User: Which surface of CheW, a chemotaxis protein from Clostridiaceae, does this 88-residue minibinder cover?

Target: MQVVVFTLGSEKFALETRIVHGIEKMMTITRVPTAPYYIKGLANLRGSIISVINLKSYLNMDNINEEDNIIIIELGEEKVGIMVDNVHEVVDISHDMIERVNDASSYIKGVINFQDSVVTLLEGEMLLEQ

Starting binder: MNAIVKIFKKLFRLIKNNASGELSKEEQEKIDVELLMDLLEYFKEANLSDKEILEVLKQLHKAAKNNGLESLAERLQSLIDYYEKKFQ

Backbone model:
Amino acid sequence: MQVVVFTLGSEKFALETRIVHGIEKMMTITRVPTAPYYIKGLANLRGSIISVINLKSYLNMDNINEEDNIIIIELGEEKVGIMVDNVHEVVDISHDMIERVNDASSYIKGVINFQDSVVTLLEGEMLLEQ
Amino acid sequence: MNAIVKIFKKLFRLIKNNASGELSKEEQEKIDVELLMDLLEYFKEANLSDKEILEVLKQLHKAAKNNGLESLAERLQSLIDYYEKKFQ
């Protein structure tokens, strides 16, 4: 399977490219009052209005780094932008490289141990299940 | 998708379509009414404070007025006036 590797602060995460529609630089986001706190707002992606979430906020992470990229994912028939600090690479992995984590949240698929880093693989379709 | 996010997305689509001239007055009126009904349903179902209701209405009104949606802006102003009196 193929994954995109990105950062939130000092931690590395990944999403399956299967649900990734594109990777964008930061864009203008319009705030939506009374939306959940992790909803940054709405953006115009080449004529389509998409919702954008701050993934650090969704995961309740404390971090001061600026979010420089938006990963566009497809959830059902909707496109959603995921704000992340930086996107690093796209990597092919085998399923046996994924270690399951006991008692992990439903949006965590597992952990990938690379030689020099540990990457948390997210279950993108389970993000925003509330 | 969150109800208030859907309402604001509908507004931004109206702004885009108004700028392009794609909608007739009848189609725009229908979408205006749908947006307002969705908004009132959201107020009924969400546990919003008086300030939150007015904040939502004022943000929608500002966006509509700034983008030439005068009929929708007038309807939103009427709702603002109603809720300001109700909350006194």
């Amino acid at each position: 399977m193929q994954v995109v590797v990105f950062t939130l602060g000092s931690e590395k995460f990944a999403l399956e490219t299967r649900i990734v529609h594109g990777i964008e630089k930061m864009m203008t986001i319009t705030r939506v009052p009374t939306a959940p706190y992790y909803i940054k707002g709405l953006a115009n992606l080449r004529g389509s209005i998409i919702s954008v979430i701050n993934l650090k906020s969704y995961l309740n992470m404390d971090n001061i780094n600026e979010e420089d990229n938006i990963i566009i994912i497809e959830l059902g028939e909707e496109k959603v932008g995921i704000m992340v600090d930086n996107v690093h690479e796209v990597v092919d992995i085998s399923h046996d490289m994924i270690e399951r984590v006991n008692d992990a949240s439903s949006y965590i698929k597992g952990v990938i141990n690379f030689q020099d880093s540990v990457v948390t693989l997210l279950e993108g379709e389970m993000l925003l299940e509330q | 998708m969150n109800a208030i996010v859907k309402i604001f997305k509908k507004l931004f689509r109206l702004i885009k379509n108004n700028a392009s001239g794609e909608l007739s007055k009848e189609e725009q009126e229908k979408i205006d009414v749908e947006l307002l009904m969705d908004l009132l349903e959201y107020f009924k179902e969400a546990n919003l404070s008086d300030k939150e209701i007015l904040e939502v209405l004022k943000q929608l009104h500002k966006a509509a007025k700034n983008n030439g949606l005068e009929s929708l802006a007038e309807r939103l102003q009427s709702l603002i006036d109603y809720y300001e009196k109700k909350f006194q």

Expert: The site spans a loop from target T30 to P36 and nearby strands carrying L42, N44, I49 and E78. All structures and outcomes here are computed predictions, judged at the interface rather than measured.

User: Each step mutates the binder's working design, its best version so far. What does K9->R in helix 1 do?

Expert: The starting binder has no reliable pose, so K9 has no contacts to assign. The modelled interaction gets weaker. The variant is equally unplaced, leaving the cause unclear.

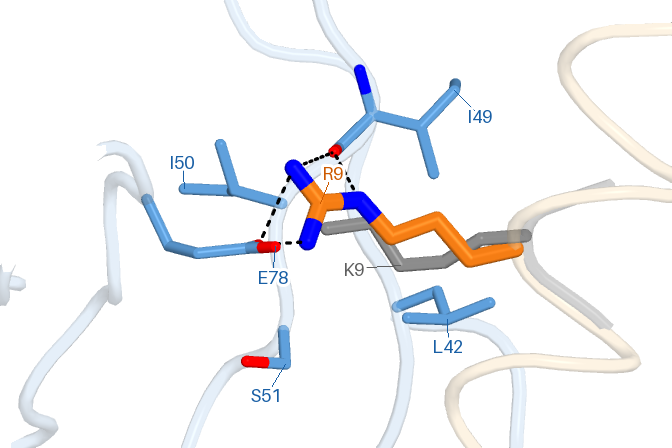
K9->R near target L42, I49 and E78, with the old side chain gray, the new one orange and target residues blue. Throughout, dashed lines are the polar contacts of just the one model drawn; some don't hold up in repeat predictions, and the text doesn't count them.

User: And Q59->T/Y82->E, in helices 3 and 4?

Expert: Neither original residue has a dependable contact. The pair is expected to help and enters the working design. A defined pose emerges, with T59 against target P33 and E82 making no lasting contact. Threonine's compact branch may suit the proline ring, but either mutation could be responsible.

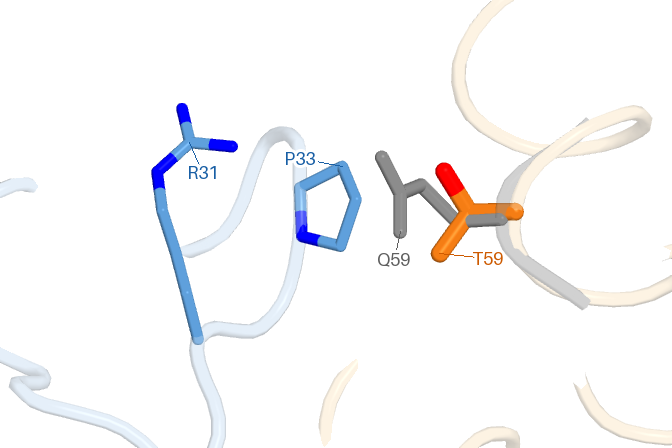
Q59->T beside target R31 and P33.

User: What about F12->L/E52->Q?

Expert: F12 in helix 1 rests on target L42 and I49, and E52 in helix 3 on target T34. The score rates this far inferior. The pose becomes uncertain, with neither mutation individually to blame yet.

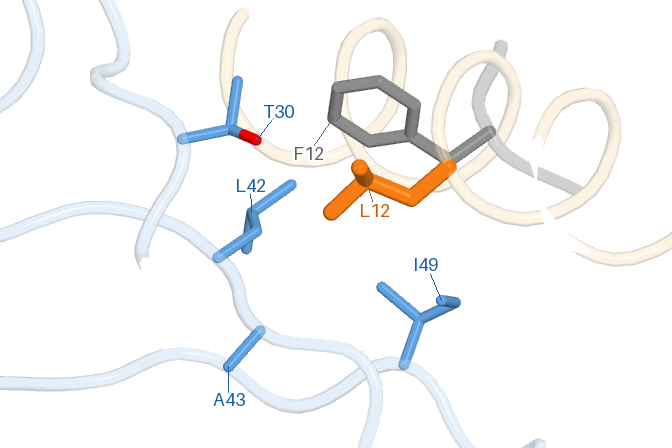
F12->L among target T30, L42, A43 and I49.

User: And F12->L alone?

Expert: This replaces the ring on target L42 and I49. The modelled interaction weakens, though less severely. No reliable pose survives, suggesting this version of the binder depends on the larger side chain.

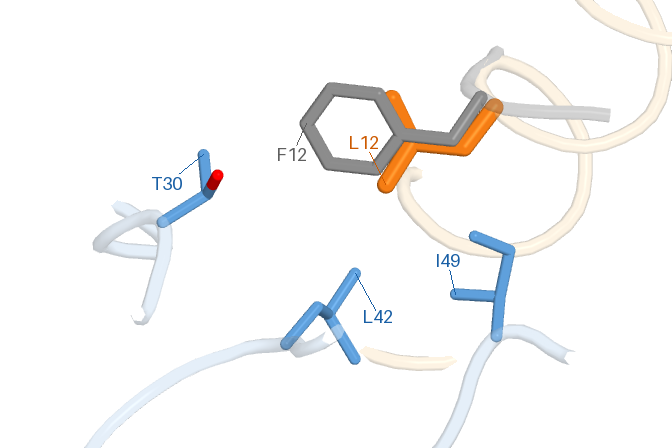
F12->L facing target T30, L42 and I49.

User: How does Y42->F/E55->M fare?

Expert: Binder Y42 in helix 2 hydrogen-bonds to target T34, including its backbone. E55 in helix 3 forms a salt bridge with target R31 and touches P33. The pair is expected to hurt. The binder cannot be placed confidently, plausibly because both polar anchors are removed.

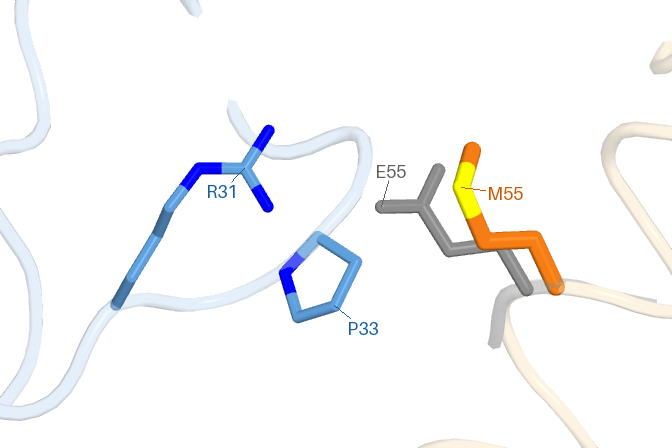
E55->M, overlaid on the earlier design's pose, near target R31 and P33.

User: What happens with V5->F?

Expert: V5 in helix 1 only grazes target V32, A35, I39, L42 and S51. The modelled interaction gets much weaker. With no settled pose, crowding by the ring is only an inference.

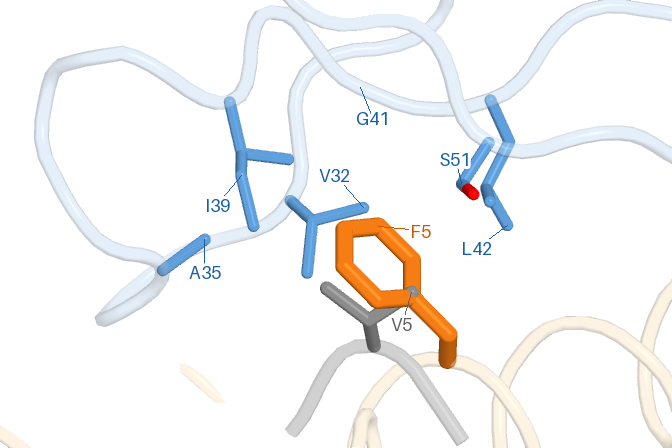
V5->F amid target V32, A35, I39, L42 and S51.

User: And V5->M?

Expert: The same lightly touching valine is replaced. Methionine is inferior by the score, though less so than phenylalanine. Its pose is also uncertain; perhaps there is little room here, even for a flexible chain.

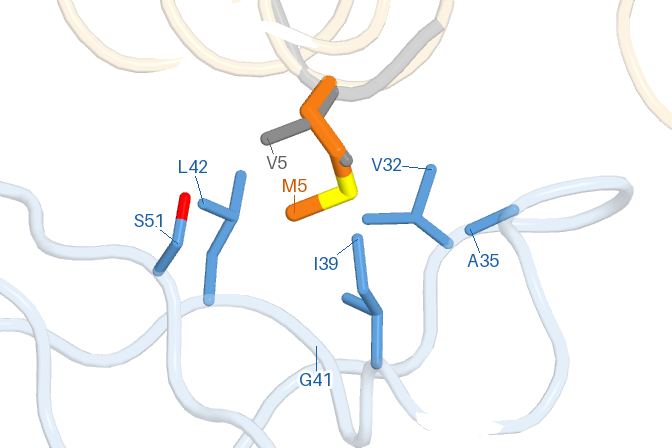
V5->M amid target V32, A35, I39, L42 and S51.

User: What does K9->Q/E55->K do?

Expert: K9 now lies along target L42, I49 and I50 and pairs with E78, while binder E55 pairs with target R31. The predicted interaction is weaker. The pose is unresolved, and losing both salt bridges while putting lysine near arginine could explain that.

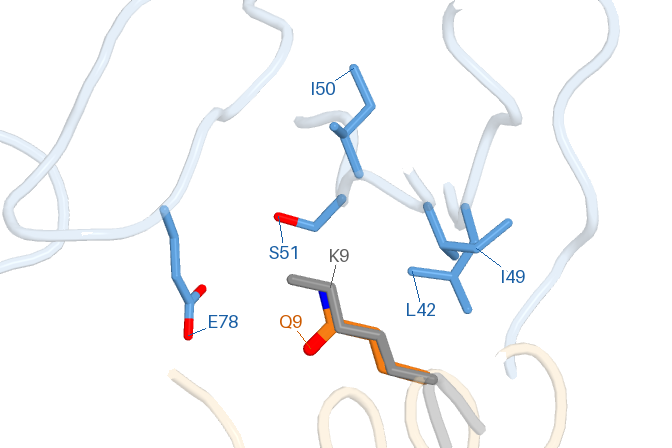
K9->Q near target L42, I49, I50 and E78.

User: How about N2->E/V56->I?

Expert: N2, in the opening loop, touches target P36, and V56 in helix 3 sits against target P33 and T34. Together the mutations are expected to hurt. No trustworthy pose remains; either the added charge or the added bulk might be at fault.

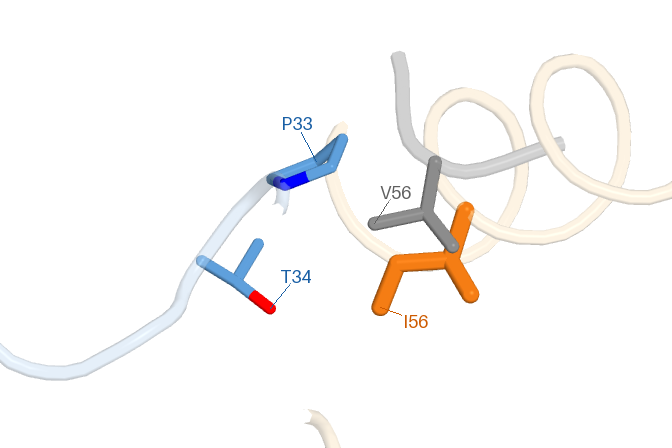
V56->I beside target P33 and T34.

User: And L48->W?

Expert: L48, in a binder loop, leans on target T34. By the score, tryptophan is greatly inferior. The model cannot settle on a pose, possibly because the indole is too large for this spot.

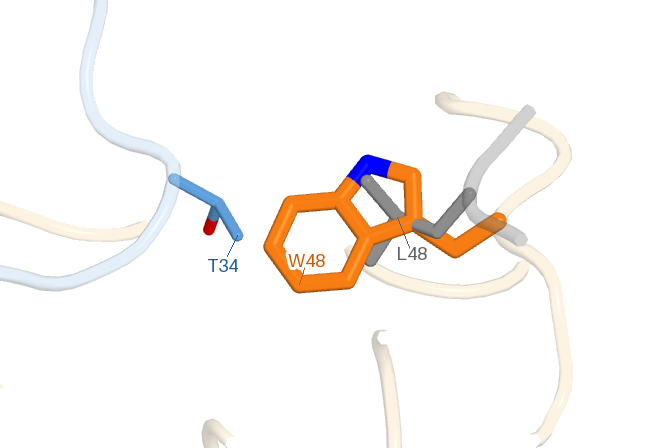
L48->W next to target T34.

User: What comes of R13->Q/E55->D?

Expert: R13 in helix 1 brushes target E78, and binder E55 holds target R31 and P33. The modelled interaction gets stronger, so both join the working design. Q13 has no steady partner, while D55 retains the salt bridge and proline contact. A shorter acid evidently reaches, but these contacts do not explain the gain.

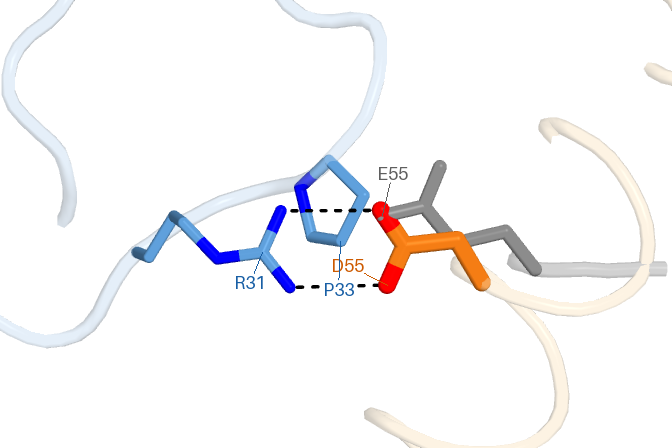
E55->D facing target R31 and P33.

User: And K16->D?

Expert: K16 in helix 1 hydrogen-bonds to the backbone of target G47. Aspartate is superior by the score and is kept. It initially just skims target N44 and G47, so its advantage may lie in its charge or shorter reach.

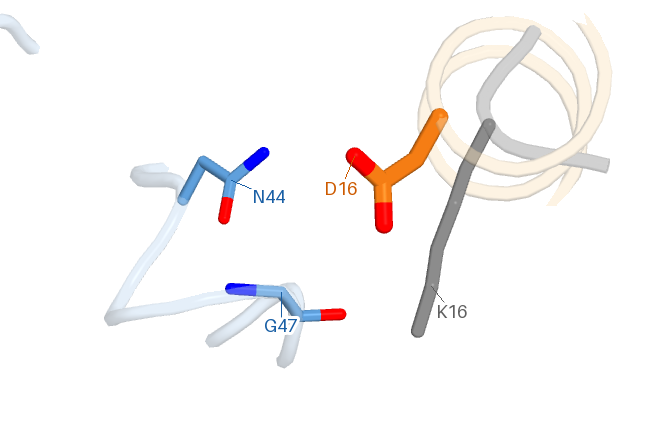
K16->D near target N44 and G47.

User: What about M1->Q/D55->A?

Expert: M1, at the binder's tip, grazes target E78, and D55 pairs with target R31. This is expected to hurt badly. Q1 gains a hydrogen bond to target E78, but A55 loses the salt bridge and hardly reaches target P33. That loss probably dominates, though it is not isolated.

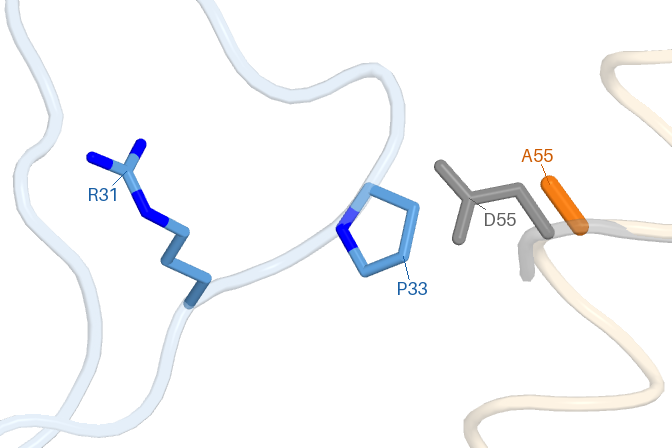
D55->A beside target R31 and P33.

User: Does N2->H matter?

Expert: N2 rests against target P36. The predicted interaction is essentially unchanged, and the working design keeps N2. Histidine preserves the contact and hydrogen-bonds to target Y38, so an extra bond need not bring a benefit.

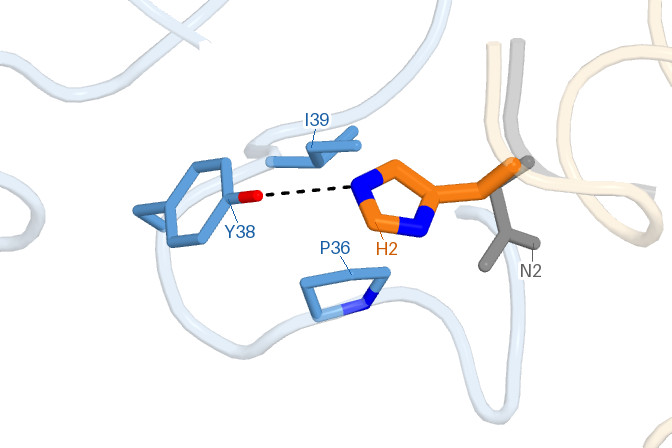
N2->H near target P36, Y38 and I39.

User: What does F12->L do in the current working design?

Expert: F12 now touches target T30, L42 and I49. This time the modelled interaction strengthens, and leucine is carried forward. L12 keeps those partners, and binder Q13 comes to rest on target I49. The intervening mutations at 13, 16 and 55 may allow a closer fit that suits the smaller side chain.

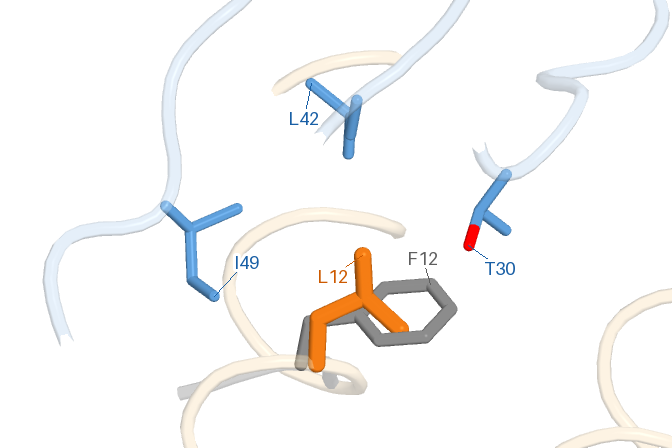
F12->L against target T30, L42 and I49.

User: And E52->Q alone?

Expert: E52 lies against target T34. The score is about level, so E52 stays. Glutamine makes the same contact, suggesting the charge is dispensable in this background.

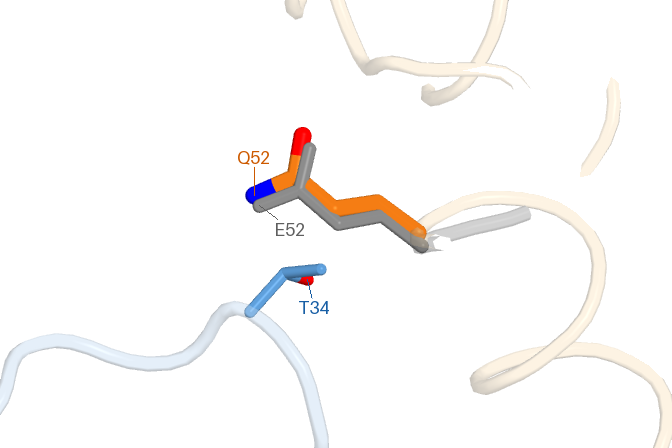
E52->Q beside target T34.

User: How does F8->R/L48->W turn out?

Expert: F8 in helix 1 covers target V32 and P33, and binder L48 meets target T34. The modelled interaction is far weaker, with no dependable pose. Burying arginine on a nonpolar patch is probably costly, but tryptophan already did poorly alone, so arginine's share is unknown.

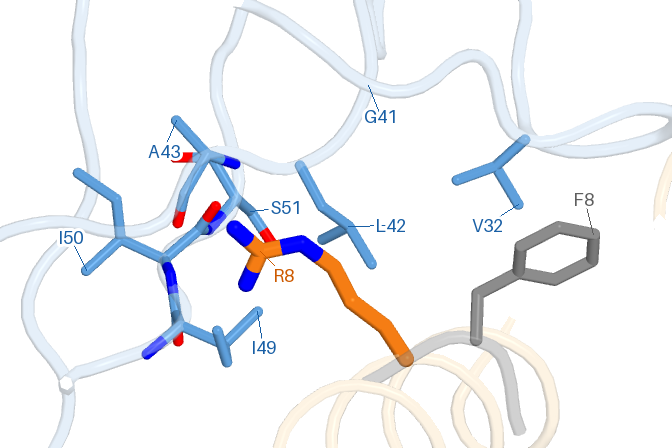
F8->R, overlaid on the earlier design's pose, near target V32, L42 and I49.

User: And N2->E/D16->K?

Expert: N2 touches target P36, and D16 now hydrogen-bonds to target N44. The pair is much inferior by the score. E2 still meets target P36, while K16 returns to the backbone of target G47, and binder Q13 leaves target I49. Undoing the helpful aspartate likely contributes, although E2 may too.

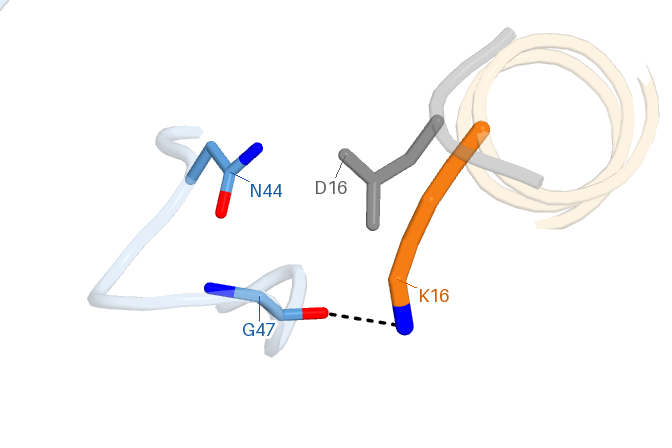
D16->K near target N44 and G47.

User: Which design comes out best overall?

Expert: The one carrying F12->L/R13->Q/K16->D/E55->D/Q59->T/Y82->E. Its modelled interaction is far stronger than the starting binder's, and its interface is predicted with confidence.

Final binder: MNAIVKIFKKLLQLIDNNASGELSKEEQEKIDVELLMDLLEYFKEANLSDKEILDVLKTLHKAAKNNGLESLAERLQSLIDEYEKKFQ

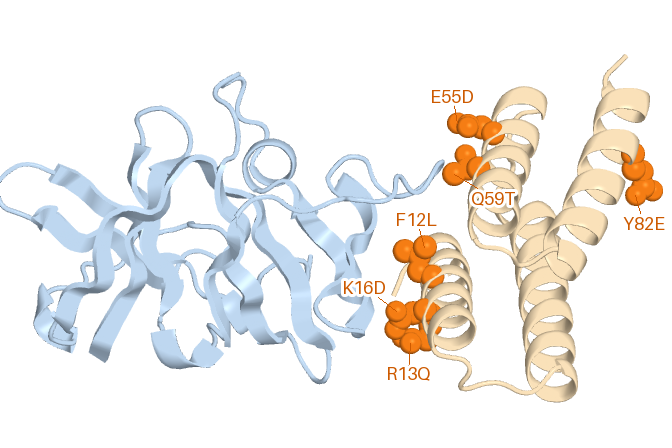
The final complex, with the target pale blue, the binder pale orange and side chains that differ from the start as orange spheres.

User: So what does this target want from a binder?

Expert: The predictions favor nonpolar packing bordered by polar anchors. In helix 1, binder I4 and F8 cover target V32 and its neighbors, while L12 meets target T30, L42 and I49. Lysine at binder position 9 lays its chain across the hydrophobic strands and reaches target E78. Q13 adds packing on target I49, and a short acid at 16 bonds to target N44.

Along the target's loop, the predictions favor an acid at binder position 55 for target R31, to which binder T59 also hydrogen-bonds in the final model. Both join binder V56 around target P33. Binder Y42 offers a hydroxyl to target T34, with binder L48 and E52 packed alongside.

They disfavor extra bulk at binder positions 5 and 48 and, on the evidence of paired mutations only, removing the acid at 55. Position 12 suits a hydrophobic side chain, with leucine preferred over phenylalanine only once the rest of the binder has changed.